User: What surface of the Paenibacillus transcriptional regulator BetI does this nanobody cover?

Target: MGRRKQILDAATRLFTRHGYEQISIQDINQACGIARGTFYLYFDNKDDLLNRILSRTITDVLDEIARQMDPSAVMPDPESEIAFIAETAFSYFKDKTELLKLIARSREFHVPVLENEGLLRFFTTRYSPYLRSCGWANTEIEPYITMKFLSIYTLVAFVVIKHPEKTDQYLKLLKMAPIS

Starting nanobody: QVQLVESGGGSVQAGGSLRLSCAASGSAFLAYAFGWFRQAPGKEREGVAALDTYDGGTYYADSVKGRFTVSLDNAKNTVYLQMNSLKPEDTALYYCAASRVDDDEYFVPEVYNYWGQGTQVTVSA

The two are predicted to dock like this:
């Protein structure tokens, strides 16, 4: 296990358990058994560390979604998969509320799908045949995917953080009346 | 399923150049790192070059630093290893690998979850 990974794992546990504001770089260094200067070999500051934690989290949940998808599906319709994507995201985050709070408070995150070019390509490749058969221009496909994933993320974050008891209600509504 | 397919190997005279390609399919594009490893007959597999997909950082074994360059073409989902100033000591079977773990031990084979079948590079004196 590399030192950067040790720092990432320790910081994730500390931020999730105690809250981002309560944890200093010194607390992270002590948890890892590292000197002050060692942290700065890998990260510029606490925000830089947080950004990598958030990127890793988004990648892991989208990887989970991708692994559960049928690779043999012919021209999958993104609207027919929205409820499944949302349900998988809710299931992933239902016991990770503090991690979602970390993501939501970050003003430096953009669209997580766009920050991982591999994930963006996976979903655009998956949905392009259907969308083009519906008359969508190639230039519209990536923005469409970005908007959908941002919408799903925003919904999941809002519900998990503010109204976790309503998760089943929101999932039912998505299955009946997709946002688009 | 994830597949990694190497190509571009072959025979070259010392001082020559080769470019290896590694085409990634399936969820290999979700890799946190791509690595190039090599194994000469009777020797252990060793890390040669690696690329971190988060920040684009590149890492090299001392024996190839300055001669080899790893790169990623996201549009083609392909990792490259440009090998210049080749030496007979570079003769080996070269493997592409991909990691699903965000770990900075780039030259530890156990960090990598997916492996290609390898492509032979032979450098004659």
């Amino acid at each position: 296990m590399g030192r950067r990974k040790q720092i990432l794992d320790a910081a994730t546990r500390l931020f999730t358990r105690h809250g981002y504001e309560q944890i200093s770089i010194q607390d992270i260094n002590q948890a890892c058994g590292i000197a002050r200067g060692t942290f700065y070999l890998y990260f510029d500051n606490k925000d830089d560390l947080l950004n990598r934690i958030l990127s890793r989290t988004i990648t892991d949940v989208l990887d989970e979604i991708a692994r559960q998808m049928d690779p043999s599906a012919v021209m999958p319709d993104p609207e027919s998969e929205i409820a499944f994507i949302a349900e998988t995201a809710f299931s992933y985050f239902k016991d990770k509320t503090e991690l979602l709070k970390l993501i939501a408070r970050s003003r430096e995150f953009h669209v997580p799908v766009l920050e991982n070019e591999g994930l963006l390509r996976f979903f655009t490749t998956r949905y392009s045949p259907y969308l083009r058969s519906c008359g969508w221009a190639n230039t519209e496909i990536e923005p469409y995917i970005t908007m959908k994933f941002l919408s799903i993320y925003t919904l999941v974050a809002f519900v998990v953080i503010k109204h976790p008891e309503k998760t089943d209600q929101y999932l039912k509504l998505l299955k009946m009346a997709p946002i688009s | 399923q994830v597949q990694l397919v190497e190509s571009g190997g072959g025979s070259v005279q010392a001082g020559g150049s080769l470019r290896l390609s590694c085409a990634a399919s399936g969820s290999a594009f979700l890799a946190y790192a791509f690595g190039w490893f090599r194994q000469a007959p009777g020797k252990e597999r060793e890390g040669v070059a690696a690329l971190d997909t988060y920040d684009g950082g590149t890492y090299y074994a001392d024996s190839v630093k300055g001669r080899f360059t790893v790169s990623l073409d996201n549009a083609k989902n392909t990792v490259y290893l440009q090998m210049n100033s080749l030496k007979p000591e570079d003769t080996a079977l070269y493997y592409c690998a991909a990691s699903r773990v965000d770990d900075d031990e780039y030259f530890v084979p156990e960090v990598y979850n997916y492996w290609g079948q390898g492509t032979q590079v032979t450098v004659s004196a």

Advisor: It covers BetI's basic N-terminus, a helix face running from Arg52 to Arg67, and a patch around Phe122. Numbering is sequential along each chain, not by an antibody scheme. All structures and mutation effects are inferred from computed predictions, not measured. Each mutant is compared with the parent, the best design so far.

User: Is Arg100Trp in CDR3 a gain or a loss for binding?

Advisor: A large predicted loss. Arg100 forms a salt bridge with target Asp63, close to the target's like-charged Arg67. Tryptophan leaves the nanobody without a reliable placement, perhaps because its bulky ring fits poorly here.

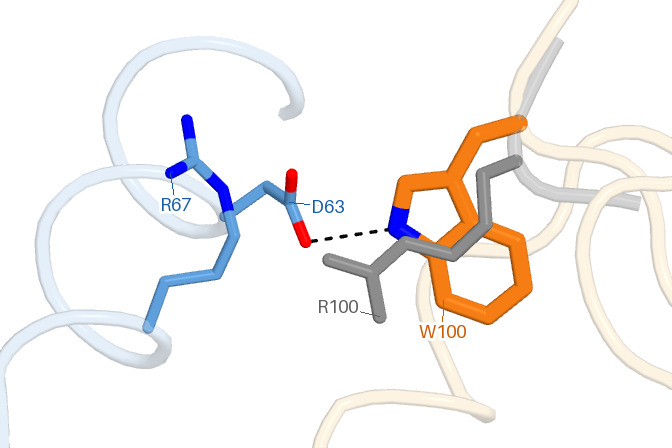
Arg100Trp beside target Asp63 and Arg67, with the old side chain gray, the new one orange and target residues blue. These views use one predicted model apiece and draw its polar contacts as dashes; only those that persist from model to model count as bonds in the text.

User: After Val101Glu in CDR3, does binding go down?

Advisor: No, predicted binding goes up, and this mutant becomes the parent. Valine rests against target Lys5, whereas glutamate has no lasting partner. Its charge may suit the basic N-terminus, though contacts also shift elsewhere: the nanobody's Leu30 trades target Leu119 for Leu62 and Gly118.

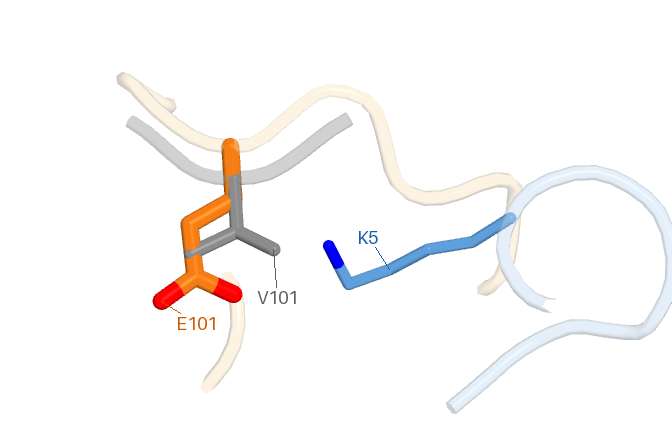
Val101Glu with target Lys5.

User: Is Tyr114Val in CDR3 deleterious to binding?

Advisor: No, it is predicted to be about neutral, and the parent stays. Neither side chain holds a contact with BetI, which may explain the indifference.

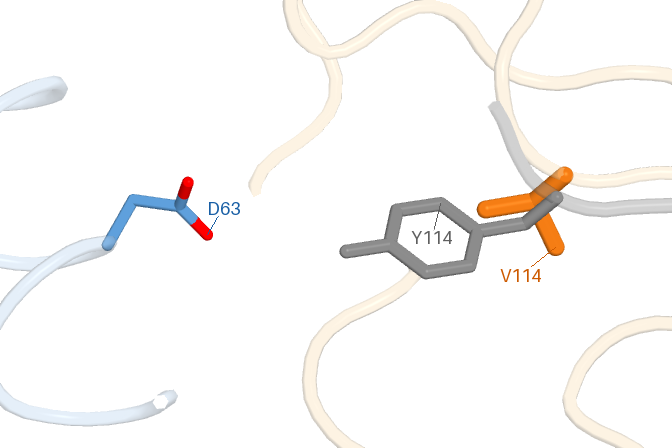
Tyr114Val with target Asp63.

User: Would Asp104Asn in CDR3 bind more weakly than the parent, or more strongly?

Advisor: Much more weakly, by prediction. Aspartate hydrogen-bonds to the backbone of target Arg4 and Lys5. Asparagine still lies against target Gly2 and Arg4 but loses the Lys5 bond. A carboxylate probably suits the exposed backbone amides at this helix's start better than a neutral group does.

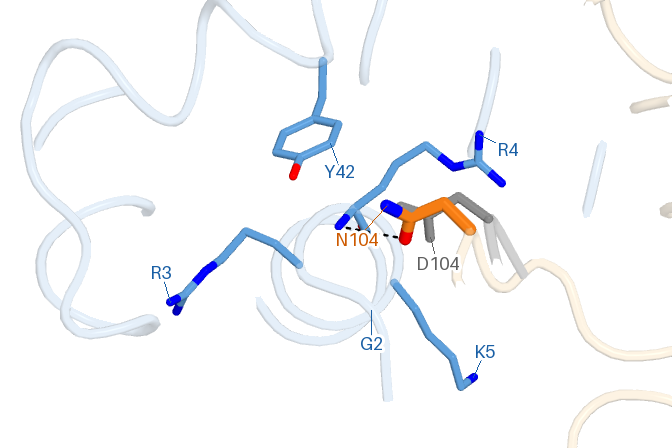
Asp104Asn with target Gly2, Arg3, Arg4 and Lys5.

User: Is Tyr54Glu in CDR2 tolerated without loss of affinity?

Advisor: No, modelled affinity falls sharply. Tyrosine lies against target Arg52 and Ser55 and hydrogen-bonds to the Arg52 backbone. Glutamate yields no convincing complex, suggesting that a complementary charge cannot replace the ring.

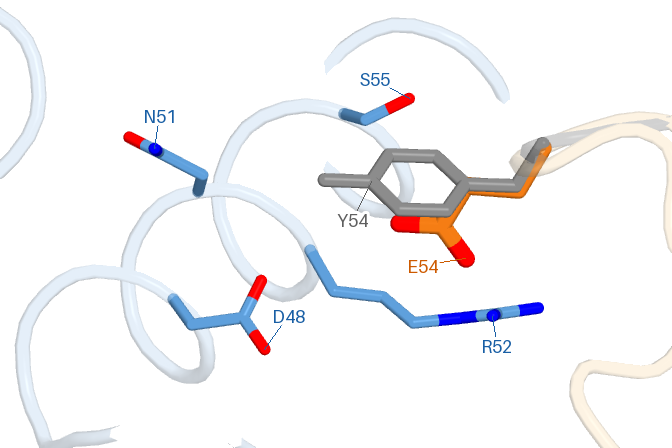
Tyr54Glu laid onto the parent's pose, with target Asp48, Asn51, Arg52 and Ser55.

User: Does Arg100Asn in CDR3 count as a gain or a loss?

Advisor: A predicted gain, carried forward alongside Val101Glu. The salt bridge to target Asp63 disappears, and asparagine only grazes target Asp60, Asp63 and Arg67. The nanobody's Phe29 gains contact with target Gly118 and Leu119. A small neutral residue may avoid both arginine's charge near Arg67 and tryptophan's bulk.

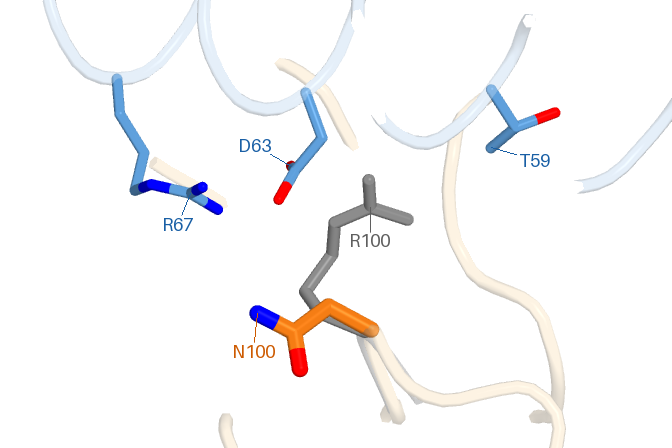
Arg100Asn with target Thr59, Asp63 and Arg67.

User: Does binding drop with Tyr32Phe in CDR1?

Advisor: Yes, it drops in the prediction. The ring still meets target Arg56 and Thr59, but the hydrogen bonds to Asp60 and the Arg56 backbone vanish with the hydroxyl, which likely explains the loss.

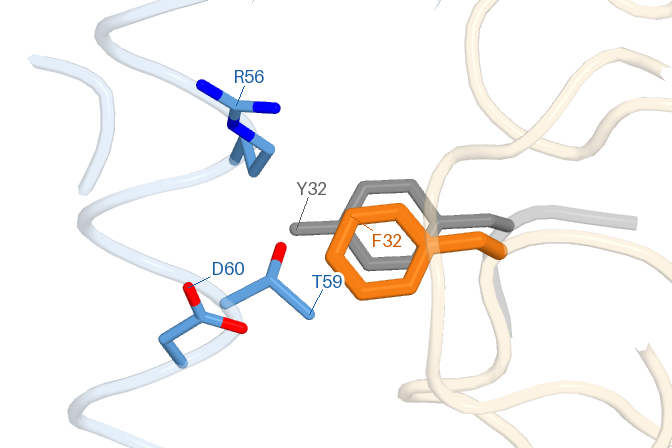
Tyr32Phe with target Arg56, Thr59 and Asp60.

User: Is Tyr54Phe in CDR2 harmful to binding?

Advisor: Yes, it is computed to be harmful. Phenylalanine keeps tyrosine's contacts with target Arg52 and Ser55 and adds Asn51. Tyr54 shows no hydrogen bond in this parent, so the contacts leave the loss unexplained.

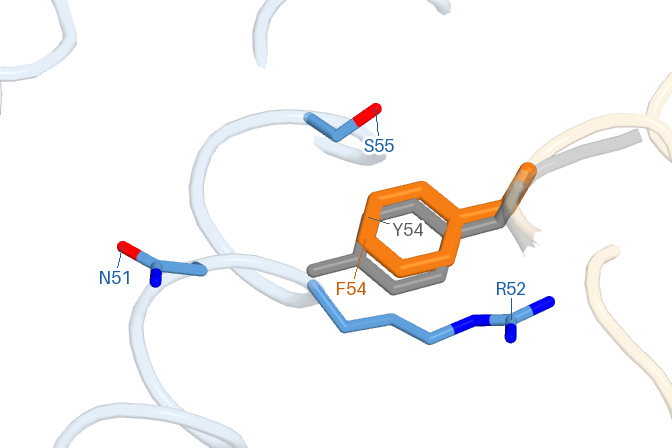
Tyr54Phe with target Asn51, Arg52 and Ser55.

User: Would Phe34Tyr in CDR1 make binding weaker or stronger?

Advisor: Weaker, the prediction says. Neither residue steadily touches BetI. The framework gains contacts with target Glu117 and Arg121, which do not account for the decline.

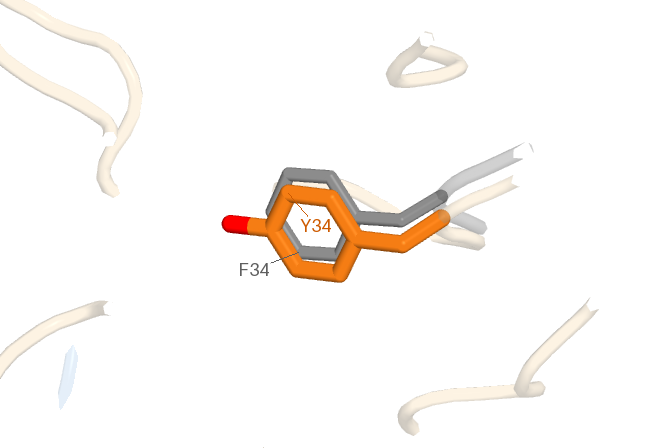
Phe34Tyr, with no target residue close enough to be drawn.

User: Is affinity preserved with Phe29Tyr in CDR1?

Advisor: No, predicted affinity is reduced. Phenylalanine nestles against target Gly118, Leu119 and Phe122. Tyrosine gives up Leu119, which the nanobody's Leu30 picks up. The hydroxyl may be unwelcome on this nonpolar patch.

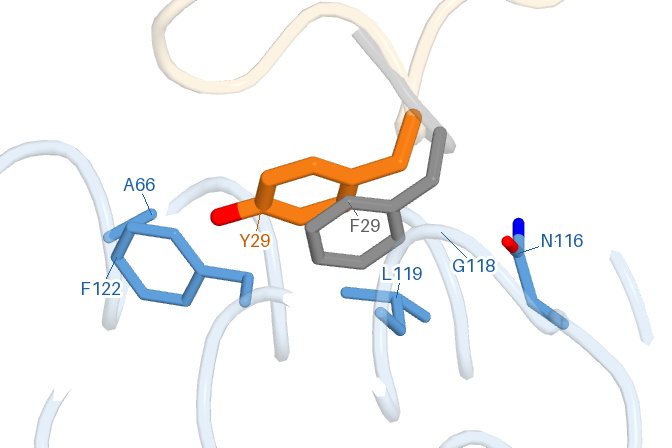
Phe29Tyr with target Gly118, Leu119 and Phe122.

User: Is Tyr32Leu in CDR1 a gain or a loss?

Advisor: A large computed loss. Tyrosine bonds to target Asp60 and lies along Arg56 and Thr59, while the leucine mutant cannot be placed with confidence. Since phenylalanine costs less, both ring and hydroxyl seem to contribute.

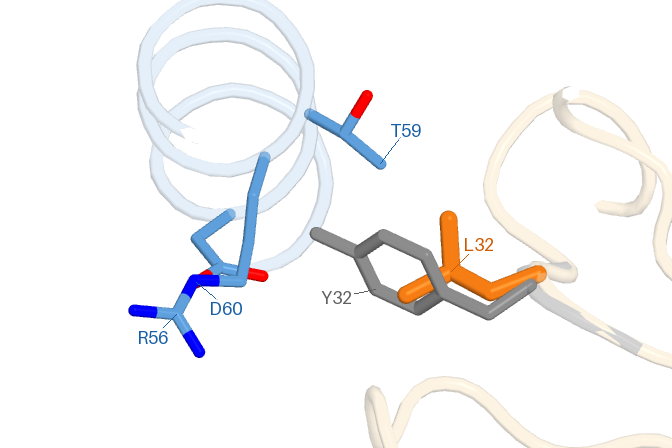
Tyr32Leu laid onto the parent's pose, with target Arg56, Thr59 and Asp60.

User: After Glu105Ile in CDR3, does binding fall?

Advisor: Yes, predicted binding falls steeply. Glutamate sits against target Met1 and Gly2, and isoleucine gives no dependable arrangement. An acid may suit this positively charged end of BetI even without a salt bridge.

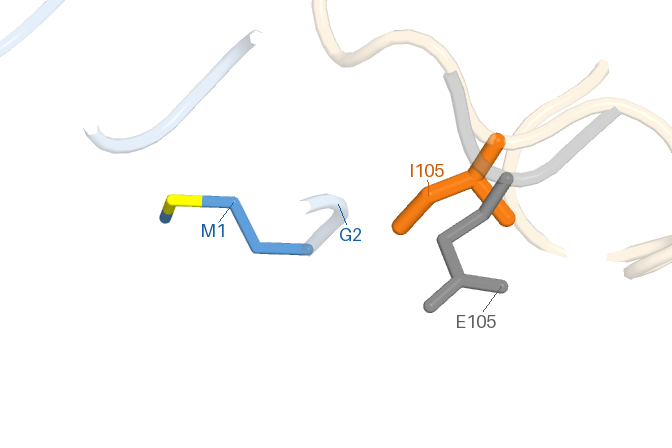
Glu105Ile laid onto the parent's pose, with target Met1 and Gly2.

User: Is Gly26Asn in CDR1 deleterious?

Advisor: Yes, it is expected to weaken binding. Glycine just brushes target Phe122, and asparagine also brushes Thr125. Elsewhere, the nanobody's Leu30 loses target Thr59 and Leu62, and its Asp55 loses a salt bridge to target Arg52. Glycine may permit a loop shape that supports those contacts.

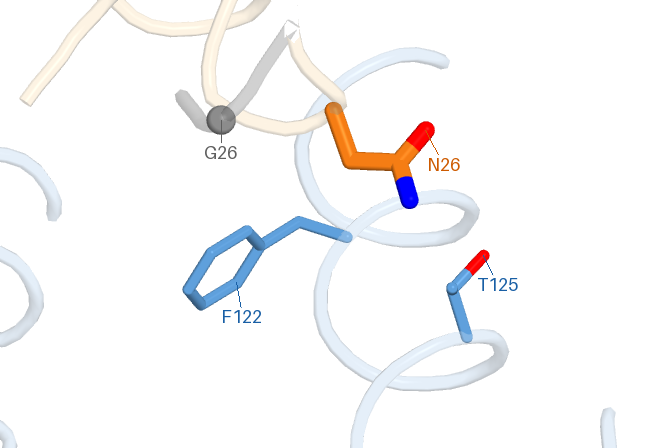
Gly26Asn with target Phe122 and Thr125.

User: Would Phe29His in CDR1 bind more weakly or more strongly?

Advisor: More weakly, as modelled. Histidine retains the contacts with target Gly118, Leu119 and Phe122 and adds a hydrogen bond to the Gly118 backbone. As with tyrosine, burying a more polar ring may cost more than it returns.

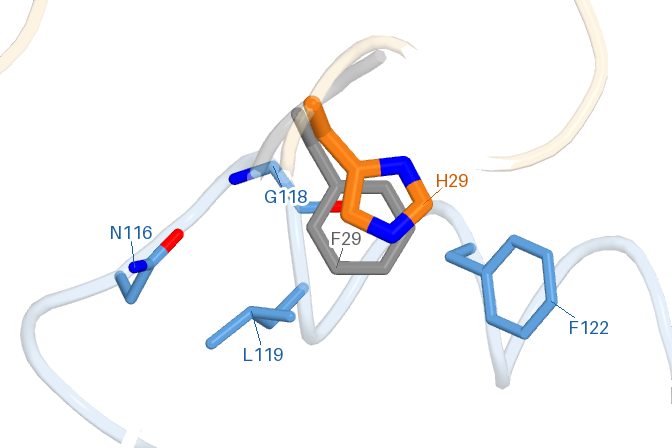
Phe29His with target Gly118, Leu119 and Phe122.

User: Is Tyr54Ser in CDR2 tolerated?

Advisor: No, much of the predicted affinity is lost. The ring that covers target Arg52 and Ser55 is gone, and no trustworthy complex emerges. A hydroxyl on a short side chain seems a poor substitute.

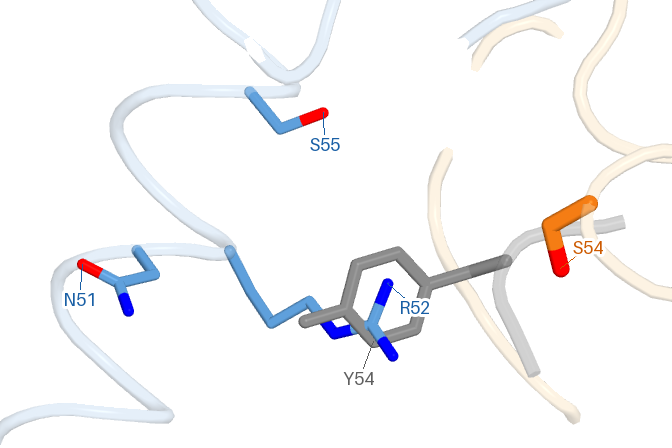
Tyr54Ser with target Asn51, Arg52 and Ser55.

User: Does Asp102Glu in CDR3 bring a gain or a loss?

Advisor: A large predicted loss. Aspartate forms salt bridges with target Arg4 and Arg52 and touches Arg56. Glutamate keeps the charge, yet the nanobody's placement becomes uncertain, suggesting that one extra methylene spoils the fit among these arginines.

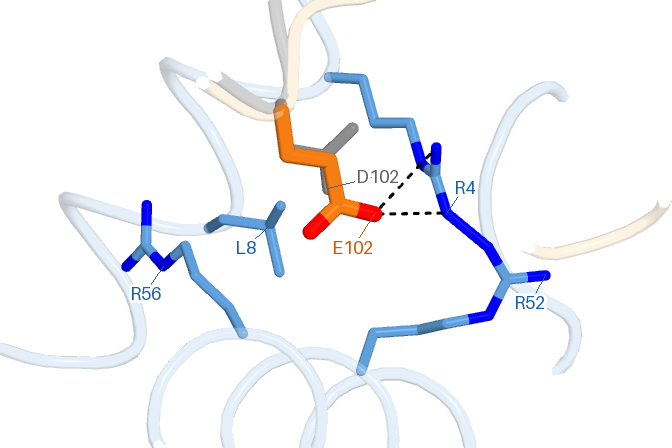
Asp102Glu with target Arg4, Leu8, Arg52 and Arg56.

User: Which design comes out best overall?

Advisor: The one carrying Val101Glu and Arg100Asn. It is predicted to bind far better than the starting nanobody, with a confidently modelled interface.

Final sequence: QVQLVESGGGSVQAGGSLRLSCAASGSAFLAYAFGWFRQAPGKEREGVAALDTYDGGTYYADSVKGRFTVSLDNAKNTVYLQMNSLKPEDTALYYCAASNEDDDEYFVPEVYNYWGQGTQVTVSA

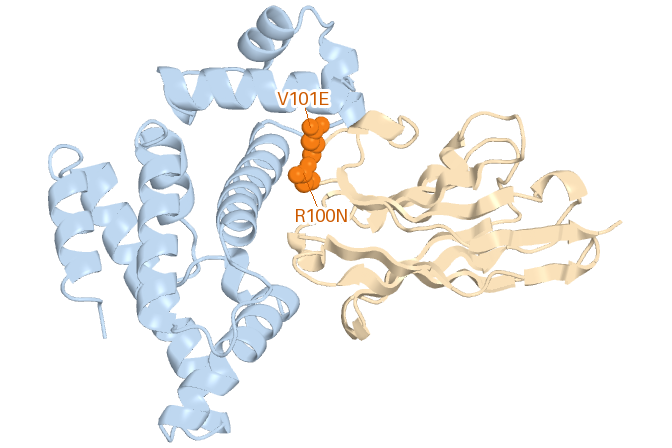
The whole final complex, with BetI pale blue, the nanobody pale orange and its changed side chains, Asn100 and Glu101, as orange spheres.

User: What does this target want from a binder?

Advisor: The predictions favor acids facing BetI's N-terminus and Arg52. On the nanobody, that means aspartate at 102 for its reach, aspartate at 104 for backbone hydrogen bonds, and glutamate at 105. Its Asp52 and Asp55 also form salt bridges, though neither is tested by mutation.

They also favor specific rings: nanobody Tyr32 and Tyr54 along the target helix, and Phe29 on the nonpolar patch around target Phe122. At the interface's edge, they prefer small, neutral asparagine at nanobody position 100, glutamate over valine at 101, and glycine at 26.

They disfavor tryptophan's bulk at 100, more polar rings at 29 or 34, and removing the hydroxyl or, especially, the ring at 32 or 54. Even conservative swaps, such as lengthening Asp102 or neutralizing Asp104, are predicted to be very costly.